# Mutating a minibinder against a macro domain-containing protein

The starting design was an 84-residue minibinder, modelled against a helical patch and a neighbouring strand of a macro domain-containing protein.

Target: MNKIHYLKGDAVYPQARGNIIITHICNDIGVWGRGFVIALSARWMAPEIEFLIWRKEGNDFSLGNVQFVKVTPTITVANMIAQHDIISKNGVPPIRYEALEECLEKTAQKAVELEASIHMPRIGCGFAGGSWKTIEDIILKTIISKNIEVYVYDL

Starting binder: DVRKRLIDFFAGPITITPQPDGTFLVTSSLKNADGEAKPNIMSLSELKFFREVVADELKKNPDSAALRQQYDALTKQIEKAAAQ

Modelled complex:
Amino acid sequence: MNKIHYLKGDAVYPQARGNIIITHICNDIGVWGRGFVIALSARWMAPEIEFLIWRKEGNDFSLGNVQFVKVTPTITVANMIAQHDIISKNGVPPIRYEALEECLEKTAQKAVELEASIHMPRIGCGFAGGSWKTIEDIILKTIISKNIEVYVYDL
Amino acid sequence: DVRKRLIDFFAGPITITPQPDGTFLVTSSLKNADGEAKPNIMSLSELKFFREVVADELKKNPDSAALRQQYDALTKQIEKAAAQ
Repeated sequence: MNKIHYLKGDAVYPQARGNIIITHICNDIGVWGRGFVIALSARWMAPEIEFLIWRKEGNDFSLGNVQFVKVTPTITVANMIAQHDIISKNGVPPIRYEALEECLEKTAQKAVELEASIHMPRIGCGFAGGSWKTIEDIILKTIISKNIEVYVYDL
Repeated sequence: DVRKRLIDFFAGPITITPQPDGTFLVTSSLKNADGEAKPNIMSLSELKFFREVVADELKKNPDSAALRQQYDALTKQIEKAAAQ
């Protein structure tokens, strides 16, 4: 049973049928400026609009929380707040693993409700400063343990 | 900036079609270079945000027929939803 499926492609064009959640990491300061989010906004405006509304008006715009945004009848985007700031400070990278675990648990629960597969880029790597081994272990714990299909996309 | 991206994304007249689940399908009435419309599912709150952006852009470009049509289409759907 199950392992993460690694595919070549862009997570904004998911390579599965049925209901789909596309998930990605957002920062807790409300910036939508580089990386995967640009590919999202090129396809759908709603995730960026909802993120901005959430930043302005949400009581729960903070680490560990997730916003789900419908973009087609079958595709939902999950904006997961799992990084603090957009740069490292005092040698501490932006990634927050405990927050990511909370976000992925909530995303997995939504995937069960929607009977959806979960699709993502290499979340938390790059500027967020995360270790993919650590992130992969969290995905296994939170999502794969619930028999949800997970697809990770490398460009 | 989300405001600039939204204006560029929906450059031109739009059609808004209510969906059974209370969302709205927003489509450019003009075809893009590939002959495909760029449909987007939007919530009522997202339509309200879009109308704010269009209103601000109309202040800069008051003679734009496309921005006026967008504003009027968004207002019609927002007011129709409020009357329900």

The binder's first helix laid Val2, Arg5, Leu6 and Phe9 over the target's Arg43, Met45, Glu48, Ile49 and Leu52. Its second helix brought Glu46 and Phe49 against target residues from Ala46 to Leu52. On its third strand, Asn40 hydrogen-bonded to the target's Met45 backbone and Ile41 rested on the target's Val71 and Thr72. Two binder loop residues added polar links, Asp21 to the target's Lys70 and Ser43 to its Glu50.

All structures and binding outcomes here came from computation, not experiment. Each mutant was compared with the parent, meaning the best design up to then, and its mutations were kept only if it scored higher.

## 1. p.Asp1Glu/p.Leu6Phe/p.Glu46Leu

Predicted binding was weaker. In the first helix, Phe6 kept the target's Met45 but lost Ile49. Leu46 removed a negative charge beside the target's Glu50 but also lost contact with it, and Glu1 made no lasting contact. Binder Ile41 gained the target's Lys70. No single mutation could be blamed.

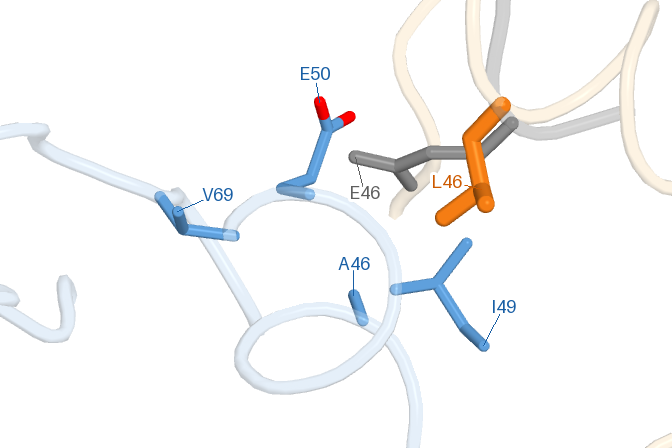
p.Glu46Leu near target Ala46, Ile49 and Glu50, with the old side chain gray, the new one orange and target residues blue. Each close-up shows one of several predicted models, with close polar atoms joined by dashes; a bond that most other predictions lack is treated as absent in the text.

## 2. p.Phe9Glu

The modelled interaction got weaker. Phe9 had covered the target's Arg43 and Met45, whereas Glu9 only grazed Met45, and several contacts shifted elsewhere. A carboxylate is probably a poor substitute for a ring against methionine's nonpolar side chain.

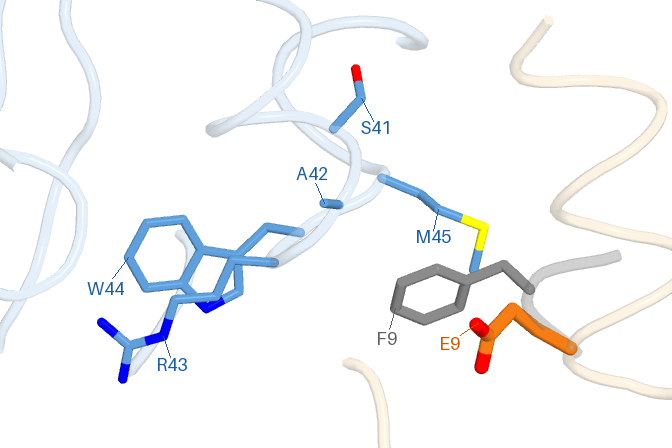
p.Phe9Glu beside target Arg43, Trp44 and Met45.

## 3. p.Ser45Ala/p.Phe49Tyr

This mutant scored about level with the parent and was not kept. Both sites lay in the second helix. Tyr49 preserved the ring's contacts with the target's Ile49 and Leu52, while binder position 45 only brushed the target with either side chain.

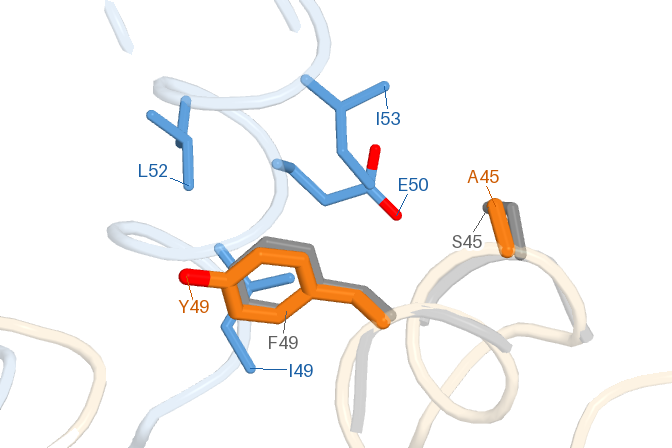
p.Ser45Ala and p.Phe49Tyr facing target Ile49, Glu50, Leu52 and Ile53.

## 4. p.Phe9Tyr

The mutation was computed to be unfavorable. Tyr9 still lay against the target's Met45 but no longer against Arg43. The added hydroxyl may have made the ring harder to accommodate, though the contacts did not establish a cause.

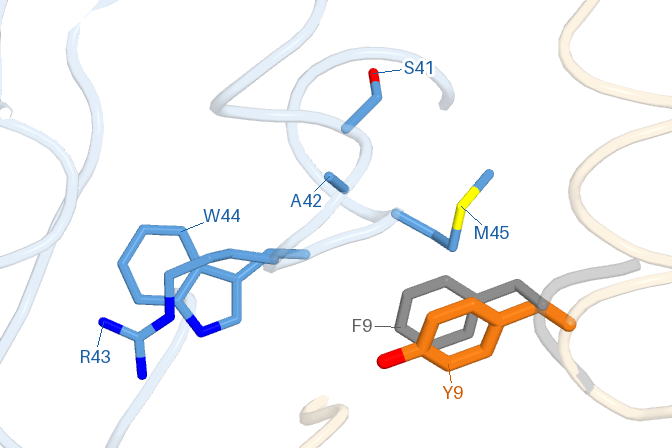
p.Phe9Tyr beside target Arg43, Trp44 and Met45.

## 5. p.Arg5Leu/p.Phe49Met

Predicted binding was far weaker, and the model could not place the binder reliably. Arg5 had rested on the target's Met45 and formed a salt bridge with its Glu48, a bridge leucine cannot make. Methionine removed the ring lying on the target's Ile49 and Leu52. Either loss could have mattered.

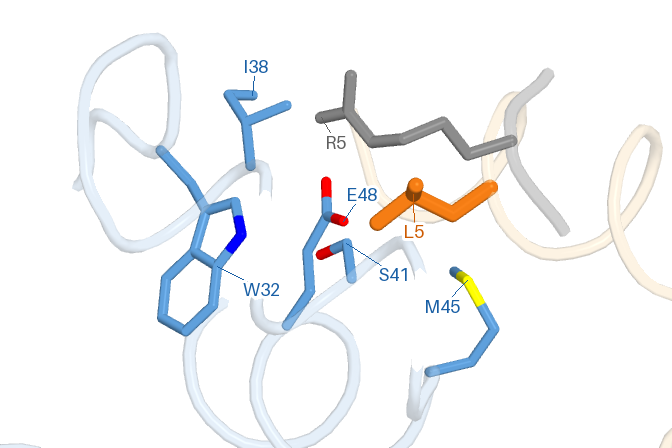
p.Arg5Leu laid onto the parent's pose, near target Ser41, Met45 and Glu48.

## 6. p.Ile41Val/p.Ser43Lys/p.Phe49Tyr

The mutant scored below the parent. Val41 added a contact with the target's Lys70 and a backbone hydrogen bond with its Val71, and Lys43 turned a hydrogen bond with the target's Glu50 into a salt bridge. However, Tyr49 lost the target's Leu52, and binder Glu46 lost the target's Ile49. The polar gains may not have repaid the lost nonpolar contact.

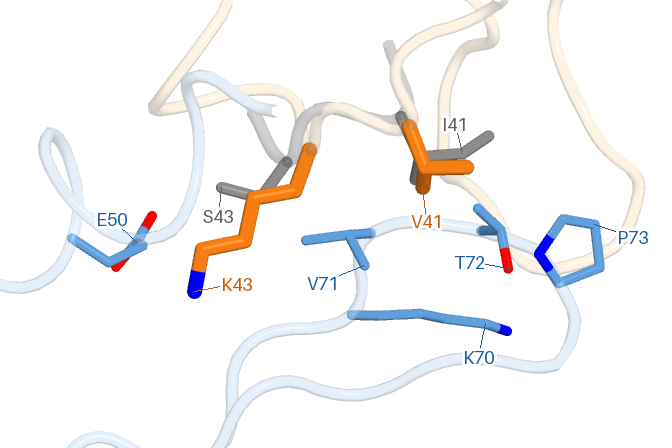
p.Ile41Val and p.Ser43Lys near target Glu50, Lys70, Val71 and Thr72.

## 7. p.Asp21Trp/p.Ile41Lys

The modelled interaction got much weaker, leaving no trustworthy binding arrangement. Tryptophan could not replace Asp21's salt bridge with the target's Lys70, and lysine put a charge where Ile41 had met the target's Val71 and Thr72. Both mutations plausibly undermined the hold on that strand.

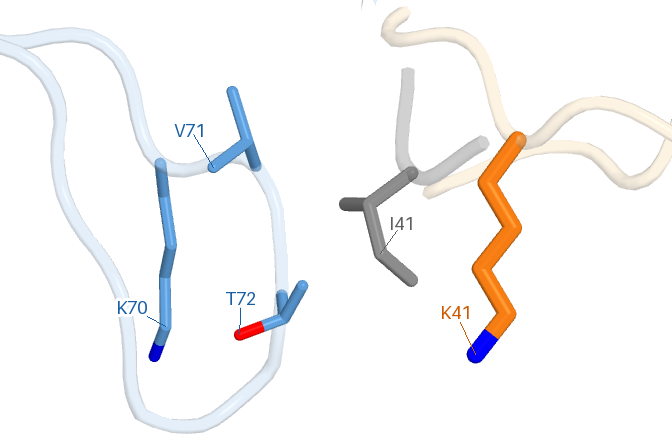
p.Ile41Lys beside target Lys70, Val71 and Thr72.

## 8. p.Val2Glu/p.Met42Glu/p.Phe49Arg

This set was computed to be strongly unfavorable, and the binder's position became uncertain. All three mutations charged nonpolar sites. Val2 had lain against the target's acidic Glu48 and its Leu52, Met42 had skimmed its Met45 and Ile49, and Phe49 had covered its Ile49 and Leu52. Charges probably suited this largely greasy surface poorly.

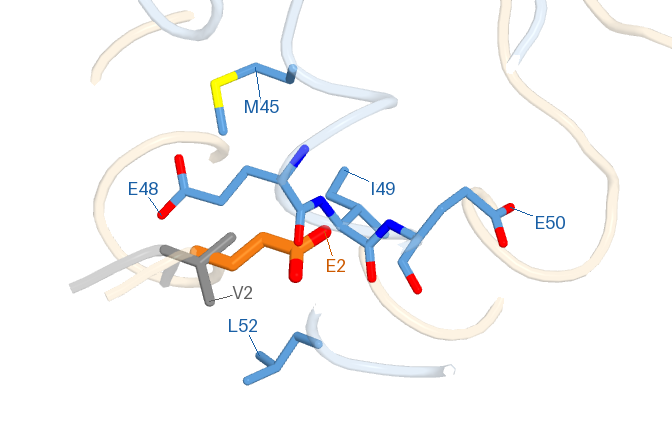
p.Val2Glu laid onto the parent's pose, near target Glu48, Ile49 and Leu52.

## 9. p.Asn40Lys/p.Val54Ala

The mutant scored far below the parent, with no dependable model of the complex. Lysine removed the amide at position 40, which had hydrogen-bonded to the target's Met45 backbone. That was the more obvious suspect, but Val54, though not consistently touching the target, might have supported the binder's own fold.

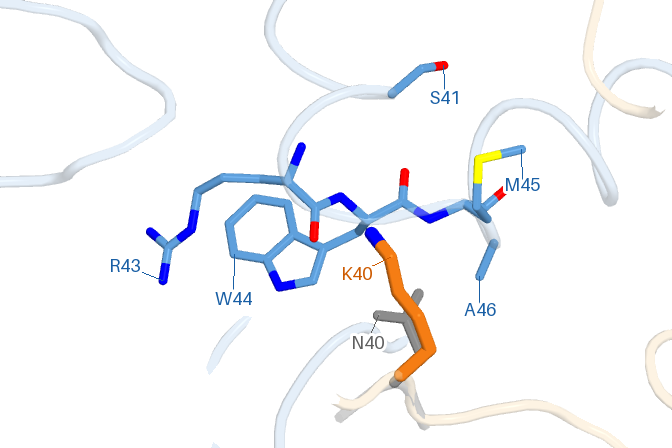
p.Asn40Lys laid onto the parent's pose, near target Trp44, Met45 and Ala46.

## 10. p.Val2His/p.Phe49Ala

Predicted binding was much weaker, and the docking could not be trusted. Val2 and Phe49 had both touched the target's Leu52 from different helices. Histidine made one site more polar and alanine left little side chain at the other, probably uncovering that end of the patch.

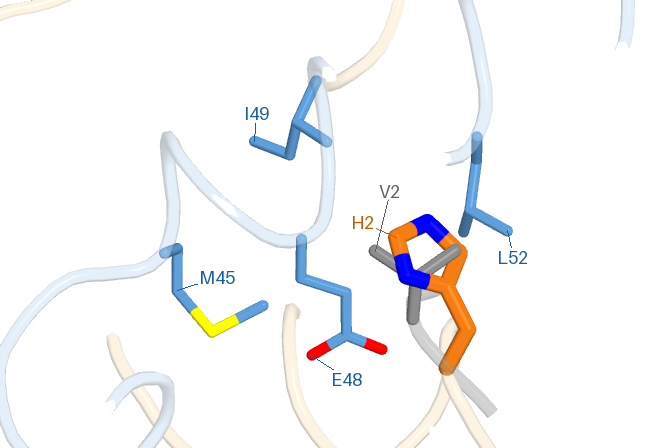
p.Val2His near target Glu48, Ile49 and Leu52.

## 11. p.Arg5Asn/p.Asp21Lys/p.Phe49Ile

These mutations were computed to be highly unfavorable, and no reliable placement emerged. Asn5 could not form the salt bridge with the target's Glu48, and Lys21 reversed the charge that had paired with its Lys70. Binder position 49 also lost its ring, so the causes could not be separated.

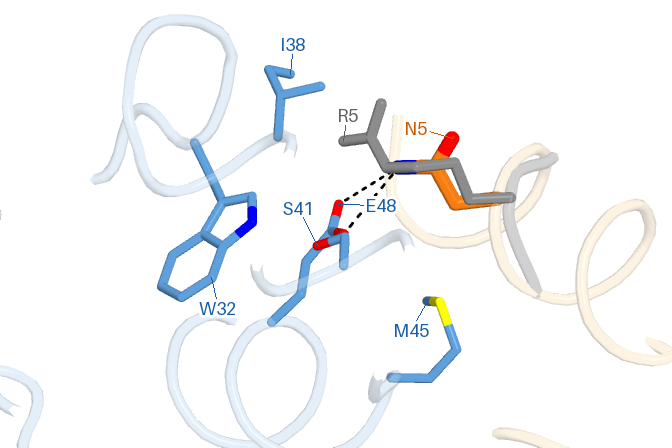
p.Arg5Asn near target Ser41, Met45 and Glu48.

## 12. p.Val2Ile/p.Arg5Phe/p.Asp21Ser

The modelled interaction became far weaker, and the binding geometry was left in doubt. Phe5 and Ser21 removed the charges that had paired with the target's Glu48 and Lys70. That seemed a likelier cause than the extra methyl group of Ile2, although none was tested alone.

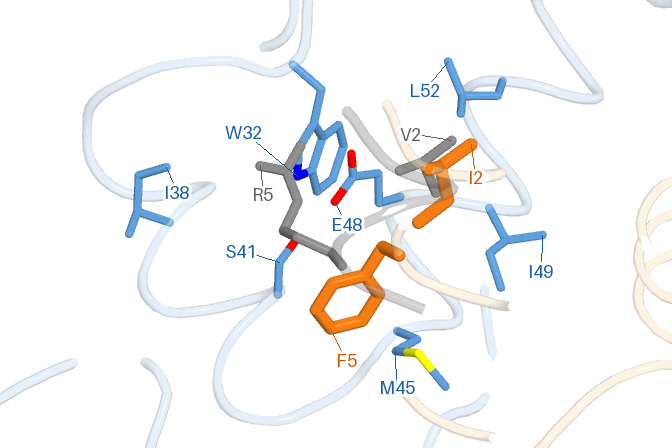
p.Val2Ile and p.Arg5Phe near target Met45, Glu48, Ile49 and Leu52.

## 13. p.Val2Thr/p.Leu6Met

This pair scored below the parent. Thr2 kept valine's contacts and added a hydrogen bond to the target's Glu48, while Met6 retained the target's Ile49 but lost Met45. Leucine's ability to span both residues may have been worth more than the new bond.

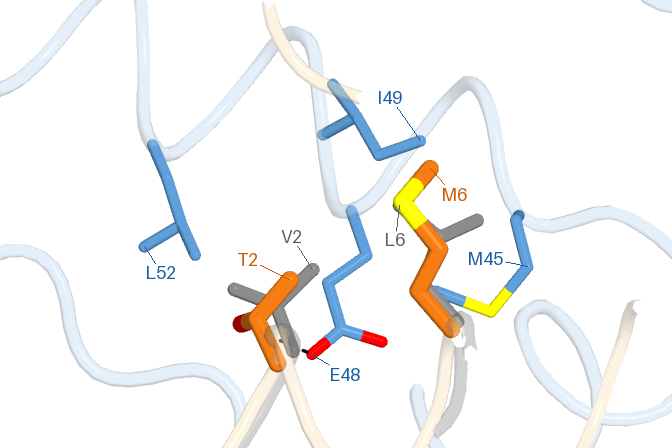
p.Val2Thr and p.Leu6Met facing target Met45, Glu48, Ile49 and Leu52.

## 14. p.Glu46Gln

Predicted binding was weaker. Gln46 replaced a likely repulsion from the target's Glu50 with a hydrogen bond and kept its contact with the target's Ile49, losing only Ala46. The contacts did not readily explain the result, but neutralizing the charge was evidently not enough.

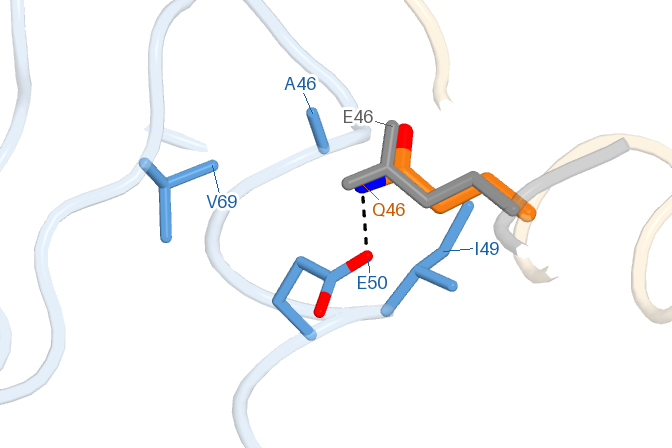
p.Glu46Gln near target Ala46, Ile49 and Glu50.

## 15. p.Asn40Gln

The modelled interaction got stronger, and this mutant became the parent. Gln40 kept the hydrogen bond to the target's Met45 backbone and now also nestled against that residue. The extra methylene probably added contact while preserving the amide. Binder Phe9 lost the target's Arg43, suggesting that this contact was dispensable.

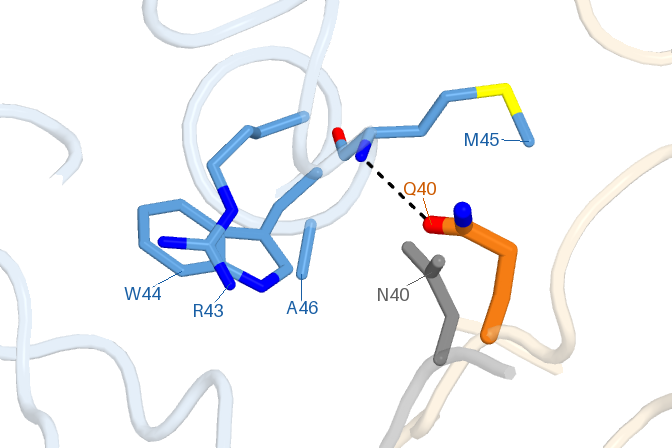
p.Asn40Gln beside target Trp44, Met45 and Ala46.

## 16. p.Leu6Phe/p.Ile41Phe/p.Phe49Leu

The mutant scored far below its new parent and could not be docked with confidence. In that parent, Leu6 had touched the target's Met45 and Ile49, Ile41 its Val71, and Phe49 its Ile49 and Ile53. All three sites stayed hydrophobic, so shape was the likelier problem.

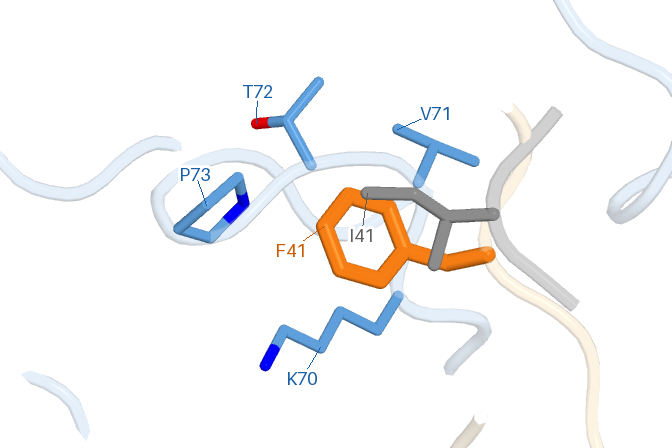
p.Ile41Phe beside target Lys70, Val71 and Thr72.

## 17. p.Phe9His/p.Glu46Val

Predicted binding was far stronger, and both mutations were carried forward. His9 kept a ring against the target's Met45. Val46 gave up the target's Ala46 but stayed against Ile49 and Glu50, with no negative charge. A compact nonpolar residue may have suited that spot, although the earlier glutamine result argued against charge removal alone, and His9 could have contributed.

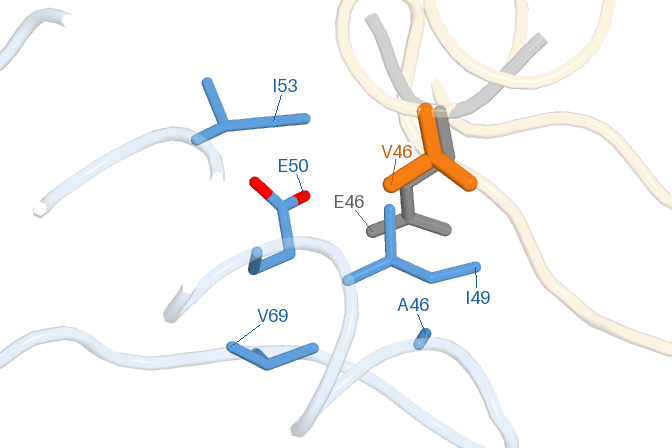
p.Glu46Val near target Ala46, Ile49 and Glu50.

## 18. p.Val2Ile/p.Ala33Lys/p.Phe49Tyr

The combination was computed to be favorable and became the parent. Val2 had been touching the target's Glu48 and Ile49, and the longer Ile2 reached Met45 too. Tyr49 kept the target's Ile49, and loop position 33 had no persistent contact before or after. Ile2 offered the clearest explanation but was not tested alone.

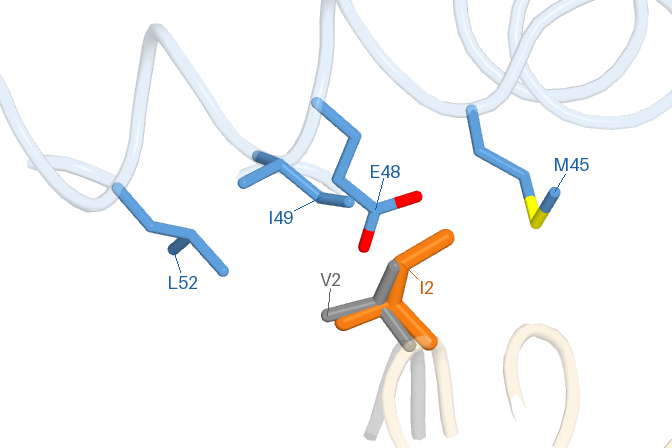
p.Val2Ile against target Met45, Glu48 and Ile49.

## 19. p.Arg5Asp/p.Gln40Met/p.Tyr49Lys

The modelled interaction got much weaker, so the parent stayed. Arg5 had by then been hydrogen-bonding to the target's Ser41 backbone and resting on Met45, whereas Asp5 only grazed Met45. Met40 touched the target's Met45 and Ala46 but lost the backbone hydrogen bond. Lys49 left the target's Ile49 and sat near its Lys56, where the positive charges probably repelled. Binder Ile2 and Ile41 also lost the target's Met45 and Val71, respectively, although Ile41 gained its Lys70.

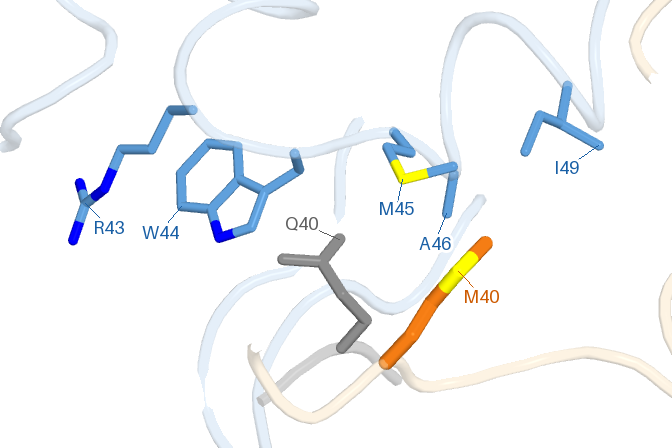
p.Gln40Met beside target Met45, Ala46 and Ile49.

## The final design and what the target wants

The best design was mutant 18, carrying p.Val2Ile/p.Phe9His/p.Ala33Lys/p.Asn40Gln/p.Glu46Val/p.Phe49Tyr. It scored far above the start, with a confidently predicted interface.

Final binder: DIRKRLIDHFAGPITITPQPDGTFLVTSSLKNKDGEAKPQIMSLSVLKYFREVVADELKKNPDSAALRQQYDALTKQIEKAAAQ

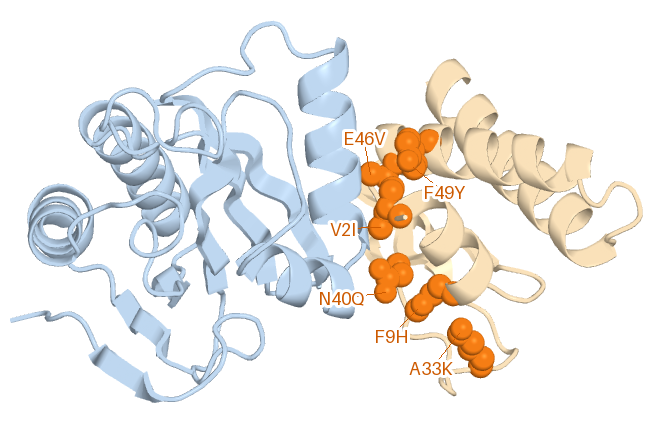
The final complex, with the target pale blue, the binder pale orange and side chains that differ from the start as orange spheres.

The predictions favored close coverage of the target's Met45 and Ile49. Binder Ile2 and Leu6 spanned both, Arg5, His9 and Gln40 surrounded Met45, and Val46 and Tyr49 covered Ile49. This pointed to branched aliphatic residues at binder positions 2 and 6, a compact nonpolar one at 46, and phenylalanine or tyrosine at 49. Position 9 accepted phenylalanine or histidine, while tyrosine and glutamate scored lower.

Around that core, the favored binder side chains were glutamine at 40 for the target's Met45 backbone, the only gain isolated to one mutation, and arginine at 5 for its Ser41 backbone or Glu48. Binder Asp21 paired with the target's Lys70, Ser43 with its Glu50, and Ile41 rested on its Val71 and Thr72.

The predictions disfavored charges at binder positions 2, 41 and 49, loss of the ring at 49, and replacement of Arg5, Asp21 or the amide at 40, though all of this evidence came from combined mutations. They also gave little reason to trade nonpolar contact for an extra hydrogen bond or salt bridge.